The starting design is a nanobody that sits against the helical stretch of its target, an acyl carrier protein from unclassified Roseateles, and reaches into the neighbouring loops.

Target sequence: MTETSSTLREILAEAMGINTSGFGAHTLLLGVVPELDSMSVMEVVMALEQRFEIDLADDELDASVFVSFGSLERYLLRRLQMGNKAALA

Starting nanobody: QVQLVETGGGLVQAGGSLRLSCAASGNSISNYTIGWYRQAPGKQRELVAAIDSGGNTRYADSVQGRFTISRDNAKNAVYLQMNSLTPEDTAVYFCNALYIPAGGNPIFLRYWGQGTQVTVSS

Predicted structure:
């Protein structure tokens, strides 16, 4: 949780060009943080795939995932559990 | 629905240039953000360049200054000009279209092309 949260803050900071050290579960993102636009989303998705070694290419990505830092964190944790299952198959 | 077709790949000598095209059909992509991704053998796919509906661009550090993404909405197409190519640029290049709907429909629309091979020889 803490390591995942720290890596996610780094990803968001790099994609949006802002300081994210204060981001927590309640921090609103899409539609609130102006730096989170479709360009930033595209960069975030790529960084998630790279840093967490997951494949989102075939995933139908729901915009609700980006509503808050907490929702993005929960999505990522779900995918890491699914990714472990897919890797063992 | 949107279909994307990449063209312009091929074999080129190191230091050379190529221009990739991503032609869209089925619907206009003028409101989409378009990304060029690449995947080398045995490596993960990476985003190399993107352009939004307003014409703002971003590039991966590895291609900054060498690659230029552009769009022509009248032709429903996006281009990647690749200059100063090196063998490390060898990959299949894919275009991707992303639309983030406003309002009460939260599902991103994402479409991929089939890819075009770029091979840079030393």
């Amino acid at each position: 949780m803490t390591e995942t949260s720290s890596t996610l803050r780094e990803i968001l900071a790099e994609a949006m060009g802002i300081n994210t050290s204060g981001f927590g579960a309640h921090t609103l993102l899409l539609g609130v943080v102006p730096e989170l636009d479709s360009m930033s989303v595209m960069e975030v998705v790529m960084a998630l795939e790279q840093r967490f070694e997951i494949d989102l290419a075939d995933d139908e990505l729901d915009a609700s995932v980006f509503v808050s830092f907490g929702s993005l964190e929960r999505y990522l944790l779900r995918r890491l559990q699914m990714g472990n299952k897919a890797a063992l198959a | 629905q949107v279909q994307l077709v990449e063209t312009g790949g091929g074999l080129v000598q190191a230091g050379g240039s190529l221009r990739l095209s991503c032609a869209a059909s089925g619907n206009s992509i003028s409101n989409y953000t378009i990304g060029w991704y690449r995947q080398a053998p045995g490596k993960q796919r990476e985003l190399v360049a993107a352009i939004d509906s307003g014409g703002n661009t971003r590039y991966a550090d590895s291609v900054q200054g060498r690659f230029t993404i552009s769009r022509d909405n009248a032709k429903n197409a996006v281009y990647l000009q690749m200059n100063s190519l090196t063998p490390e640029d060898t990959a299949v290049y894919f275009c991707n279209a992303l639309y983030i709907p406003a309002g009460g429909n939260p599902i991103f629309l994402r479409y991929w092309g089939q890819g075009t091979q770029v091979t840079v020889s030393s």

Numbering runs sequentially along each chain, not by an antibody scheme. The binder's CDR1 and CDR2 meet target Ser38, Met39, Met42 and the acidic Asp37 and Glu43. Its CDR3 covers target Val41 and extends towards Leu61, Ala63 and Phe66, while its framework touches Met46, Glu49 and Gln50 on the target.

All structures and outcomes here are computed from models of the interface, not measured. Each mutant is made from the running best, initially the starting design, and compared with it. Substituted residues belong to the binder, and their contact partners to the target.

## Mutant 1

Problem: In CDR2, Asp52 rests on target Met39, while Arg58 touches Met39 and forms salt bridges with Asp37 and Glu43. What does D52N/R58K do?

Solution: The pair is predicted to be neutral and is set aside. Asn52 still meets Met39, and the shorter Lys58 holds only Glu43, suggesting that the bridge to Asp37 is dispensable here.

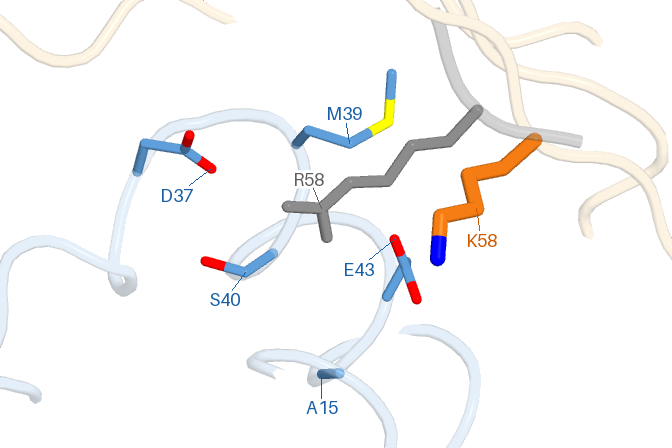
R58K near target Asp37, Met39 and Glu43, with the old side chain gray, the new one orange and target residues blue. Throughout, dashed lines are the polar contacts of just the one model drawn; the discussion ignores those that don't recur across predictions.

## Mutant 2

Problem: Thr33 in CDR1 hydrogen-bonds to target Ser38 and lies against Met42, while Ala102 in CDR3 has no stable partner. How does T33A/A102V fare?

Solution: Computed binding holds level, and neither substitution is kept. Ala33 touches only Ser38, without the hydrogen bond, and Val102 finds no partner. New framework contacts with target Glu53 and Ala57 may offset the loss.

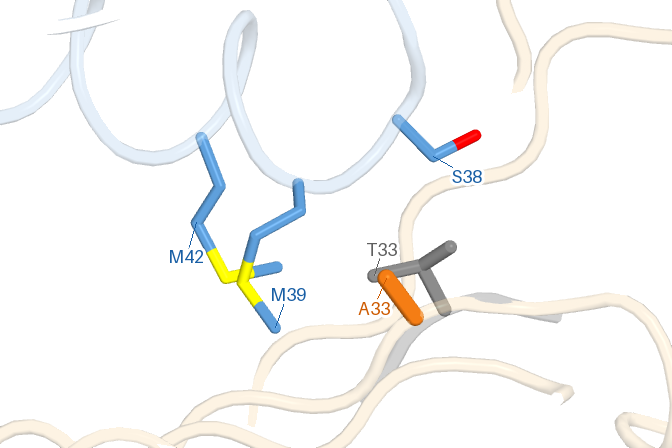
T33A beside target Ser38, Met39 and Met42.

## Mutant 3

Problem: In CDR3, Leu98 sits on target Val41 and Met42, and Pro106 makes a backbone hydrogen bond with Ala63. What follows from L98M/P106M?

Solution: Affinity is expected to stay about the same, so the starting design stands. Met98 covers the same hydrophobic pair, probably much as leucine does. Met106 leans on Ala63 and preserves the hydrogen bond, which needs no particular side chain.

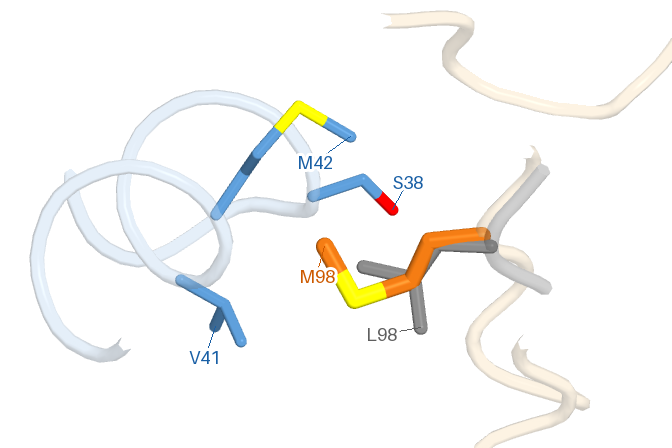
L98M against target Ser38, Val41 and Met42.

## Mutant 4

Problem: Asp52 lies against target Met39. What does D52N do alone?

Solution: It is predicted to be neutral and is not retained. The similarly shaped asparagine keeps the contact, so the negative charge appears unimportant.

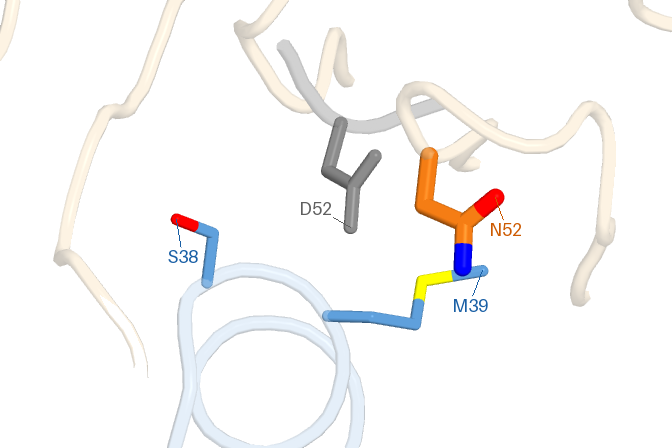
D52N next to target Ser38 and Met39.

## Mutant 5

Problem: In CDR3, Asn96 grazes target Met42, and Ile107 lies along Glu60 and Asp62. What is the effect of N96S/I107R?

Solution: By the model, this mutant is about as likely to bind, and it is dropped. Ser96 remains marginal. Arg107 only brushes Ala63, forming no salt bridge despite the nearby acids.

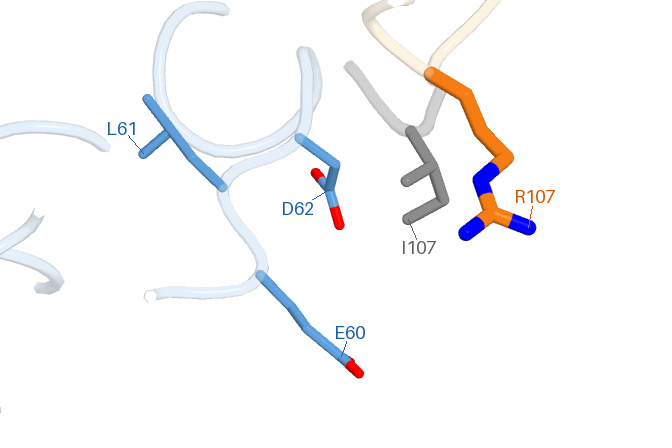
I107R near target Glu60, Leu61 and Asp62.

## Mutant 6

Problem: Leu98 covers target Val41 and Met42, and Ile107 meets Glu60 and Asp62. Where does L98T/I107R lead?

Solution: Computed binding is essentially unchanged, and the starting design stays. The small Thr98 only skims Ser38 and Met42, and Arg107 has no lasting contact. Apparently neither original side chain contributes much in this setting.

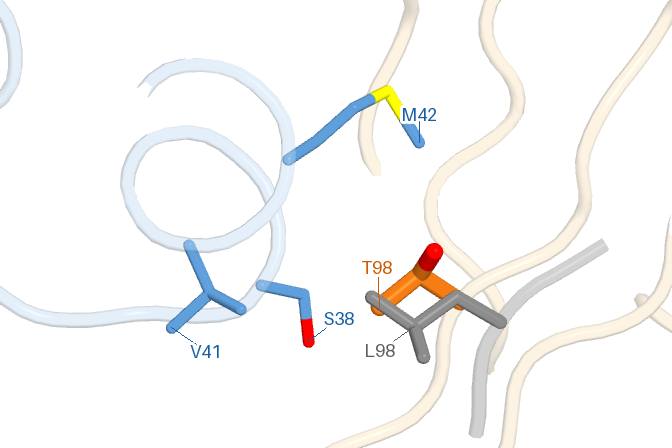
L98T facing target Ser38, Val41 and Met42.

## Mutant 7

Problem: Leu98 rests on target Val41 and Met42, while Pro101 in CDR3 has no regular partner. What happens with L98F/P101S?

Solution: The pair is predicted to be strongly beneficial and becomes the running best. Phe98 spans Ser38, Val41 and Met42, and Ser101 grazes Leu30. Binder Ile100 gains target Phe66, Ala102 gains Leu30 and Trp112 gains Ala57, though Phe108 leaves Val41.

The aromatic ring may fill this patch better than leucine, methionine or threonine, and removing proline may let the loop resettle. Neither substitution is tested alone, so the credit stays with the pair.

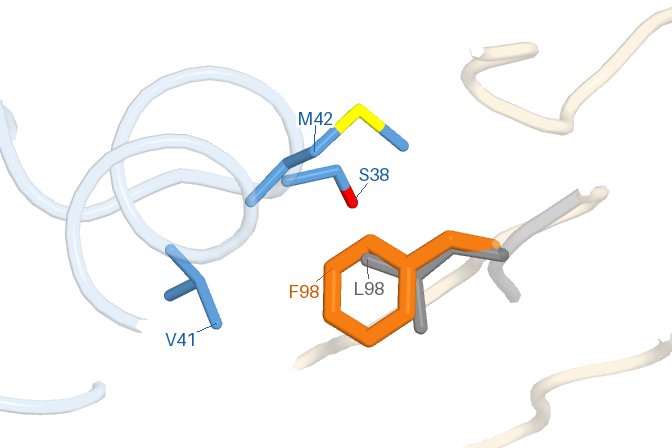
L98F over target Ser38, Val41 and Met42.

## Mutant 8

Problem: Asn56 in CDR2 brushes target Met39. Arg110 in CDR3 lies on Ala57 and hydrogen-bonds to the backbone of Leu56. How does N56D/R110K compare?

Solution: It is expected to reduce affinity sharply and is discarded. The model cannot place the binder reliably, leaving no new contacts to read. Asp56 might be repelled by target Asp37, or lysine might replace arginine's broad hydrogen-bonding group poorly.

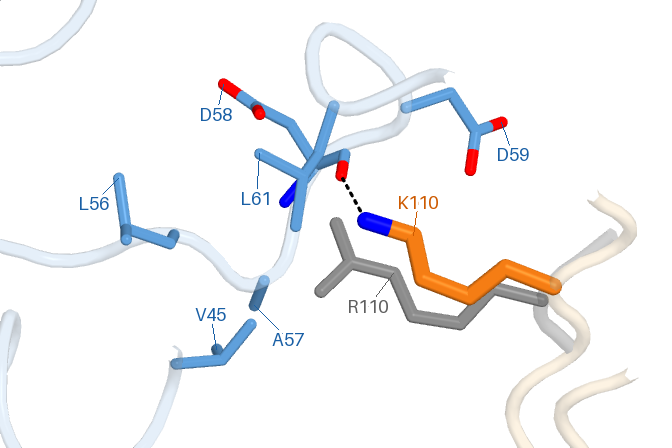
R110K by target Leu56, Ala57, Asp58 and Asp59.

## Mutant 9

Problem: Ile51 in CDR2 makes only glancing contact with target Met39. What does I51W bring?

Solution: Computed binding goes down steeply, and the substitution is rejected. Trp51 has no steady partner, and binder Thr33 loses Met39, although Ala50 gains Met42. This position usually faces a nanobody's core, so the bulky ring probably disturbs the neighbouring loops.

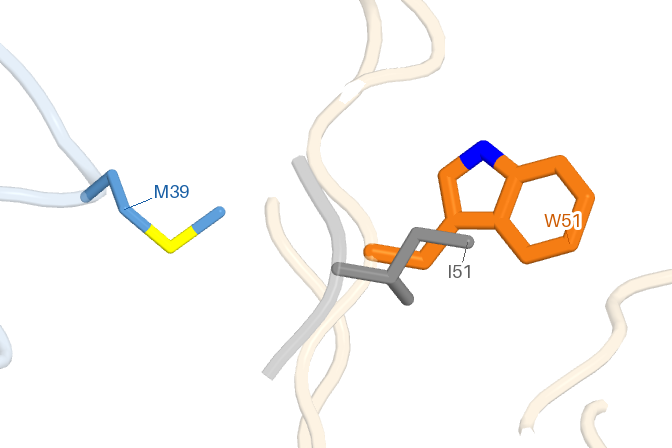
I51W near target Met39.

## Mutant 10

Problem: In CDR3, Ile100 nestles among target Leu30, Ser38, Val41 and Phe66, with a backbone hydrogen bond to Ser38. Phe108 covers Leu61, Asp62 and Ala63. What comes of I100E/F108Y?

Solution: The mutant is far less likely to bind, by the model, and is abandoned. No dependable arrangement of the complex emerges. Burying glutamate among hydrophobic residues is a plausible cause, but the tyrosine hydroxyl could also contribute.

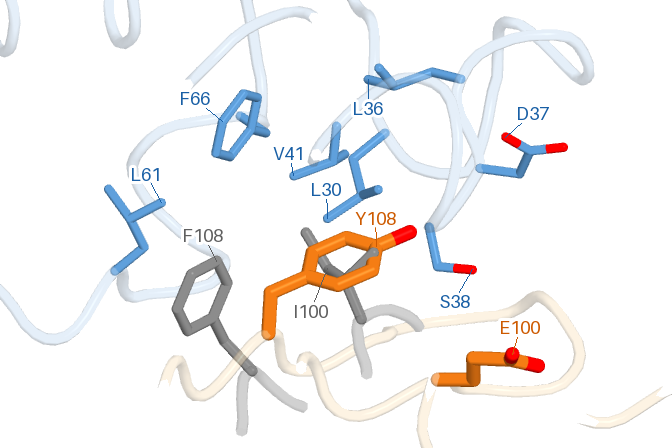
I100E/F108Y amid target Leu30, Ser38, Val41, Leu61 and Phe66.

## Mutant 11

Problem: Ala50 in CDR2 touches target Met39, and Ile107 now just skims Ala63. What does A50M/I107M change?

Solution: It is predicted to impair binding and is not kept. Met50 reaches Met39 and Glu43, while Met107 stays peripheral. Binder Thr33 loses Met39 and Met42, and framework Leu47 loses Met42, suggesting that the longer side chain at 50 crowds its neighbours off the helix.

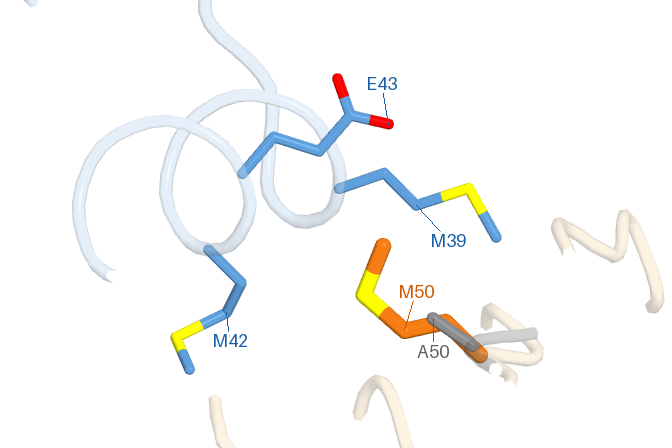
A50M against target Met39, Met42 and Glu43.

## Mutant 12

Problem: Ser101 grazes target Leu30, while Arg110 rests on Ala57 and bonds to the Leu56 backbone. What is the result of S101Y/R110Y?

Solution: The pair is predicted to be strongly deleterious, leaving the running best unchanged. Tyr101 finds no stable partner, and Tyr110 only brushes Val45 and Leu56 through Asp58, without the hydrogen bond. Binder Ile100 loses Phe66 and its bond to Ser38, and Thr33 loses Met39. Either ring could be unseating CDR3.

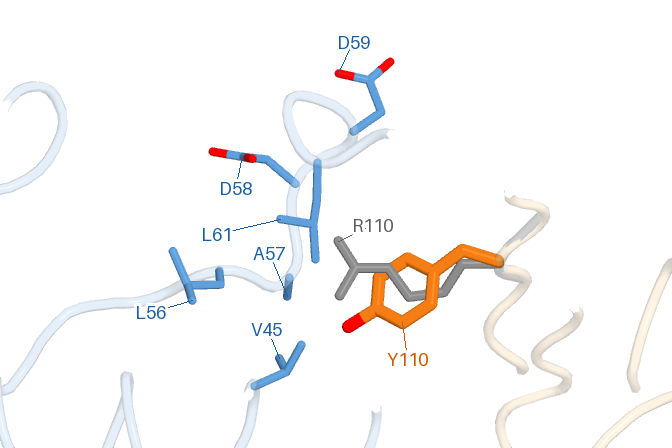
R110Y beside target Val45, Leu56, Ala57 and Asp58.

## Mutant 13

Problem: Asn56 lightly touches target Met39. Arg58 lies on Met39 and Glu43, and its salt bridge is now with Glu43 alone. How does N56R/R58K perform?

Solution: It is expected to enhance affinity and becomes the running best. Arg56 forms a salt bridge with Asp37, while Lys58 preserves the old arginine's contacts. Giving each acid a positive partner is the likely advantage, although Arg56 is never tested alone.

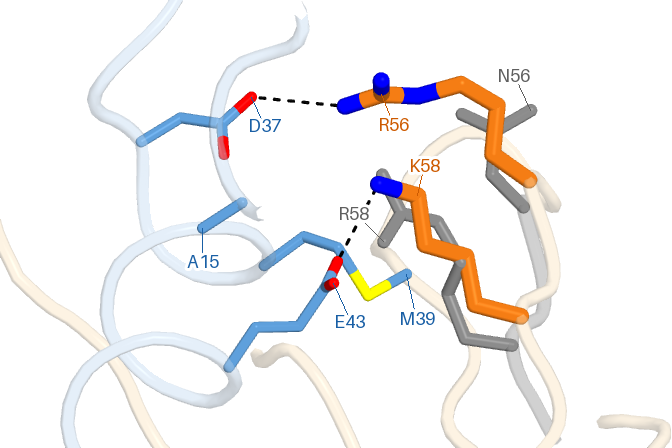
N56R/R58K facing target Asp37, Met39 and Glu43.

## Mutant 14

Problem: Thr33 sits against target Ser38, Met39 and Met42, and Ile51 skims Met39. What does T33P/I51L do?

Solution: Computed binding falls a long way, and both substitutions are dropped. Pro33 retains only Ser38, while Leu51 still grazes Met39. Alanine at 33 is tolerated in an earlier pair despite a similar retreat, so proline's backbone constraint or altered core packing at 51 may matter more than the lost contacts.

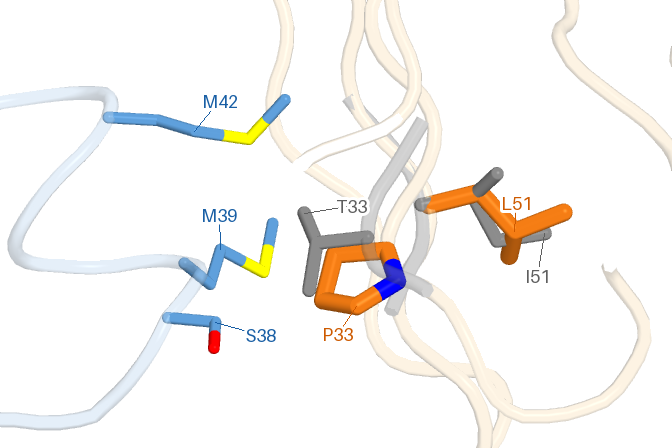
T33P/I51L near target Ser38, Met39 and Met42.

## Mutant 15

Problem: Ile100 contacts target Leu30, Ser38, Val41, Ala63 and Phe66, and bonds through its backbone to Ser38. What difference does I100L make?

Solution: It is predicted to be deleterious, so isoleucine stays. Leu100 keeps the hydrogen bond but trades Ala63 and Phe66 for Asp37. Binder Pro106 gains Leu30 and Phe108 gains Phe66, while Arg110 loses a bond to the Ala57 backbone. Because the side chains are isomers, the pocket seems sensitive to where they branch.

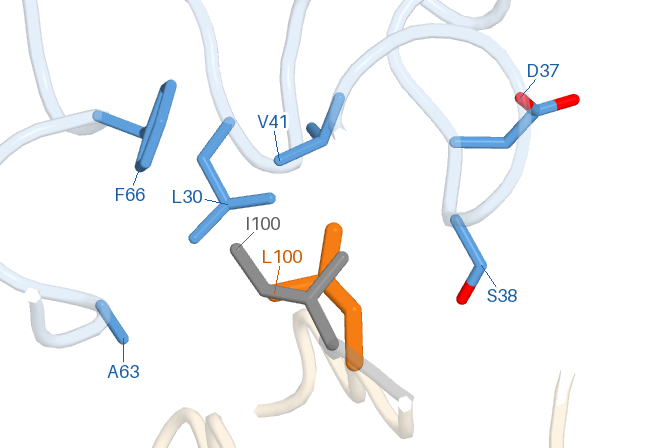
I100L among target Leu30, Asp37, Ser38, Val41, Ala63 and Phe66.

## Mutant 16

Problem: Ile107 makes only faint contact with target Ala63. How does I107K fare?

Solution: It is predicted to improve binding and becomes the running best. Lys107 also just brushes Ala63, while binder Phe108 gains Phe66 and Ile100 loses Ala63. These contacts do not clearly explain the gain. General attraction to the acidic target is possible, but earlier pairs containing Arg107 show no predicted benefit.

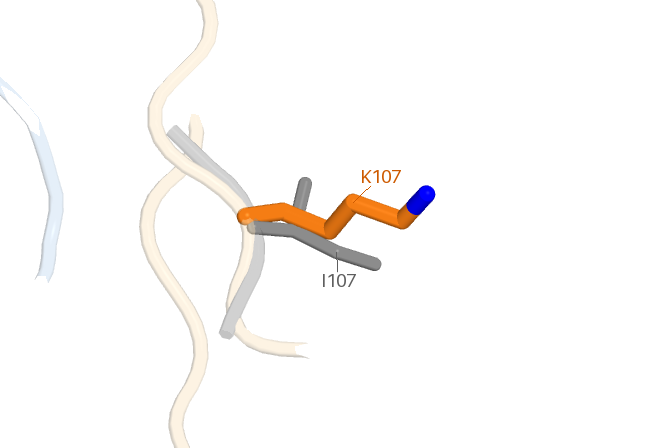
I107K, with no target residue close enough to be drawn.

## What this target wants

The best design overall carries N56R/R58K/L98F/P101S/I107K. It has a confidently modelled interface and is predicted to bind far better than the starting design.

Final nanobody: QVQLVETGGGLVQAGGSLRLSCAASGNSISNYTIGWYRQAPGKQRELVAAIDSGGRTKYADSVQGRFTISRDNAKNAVYLQMNSLTPEDTAVYFCNAFYISAGGNPKFLRYWGQGTQVTVSS

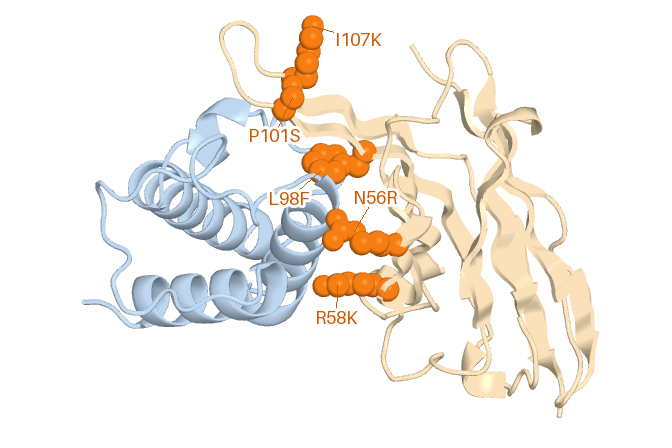
The whole final complex, with the target pale blue, the binder pale orange and side chains that differ from the start as orange spheres.

The predictions favor a hydrophobic centre in CDR3: Phe98, introduced with Ser101, over target Val41 and Met42; the beta-branched Ile100 between target Leu30, Val41 and Phe66; and Phe108 against target Leu61, Ala63 and Phe66. Around target Met39 they favor compact binder residues, Thr33 and Ala50, with Ile51 left intact. Framework Tyr37 and Leu47 cover target Met46.

At the edges, the model favors positive side chains. Binder Arg56 and Lys58 pair with target Asp37 and Glu43, Arg110 hydrogen-bonds to the target backbone at Leu56, Ala57 and Asp59, and Lys107 helps for reasons that remain uncertain.

The clearest substitutions to avoid are tryptophan at 51 and leucine at 100. The predictions also caution against acids at 56 or 100, proline at 33, bulk at 50 or 101, and replacing Phe108 or Arg110, though each of these warnings comes from a pair whose effects are not separated.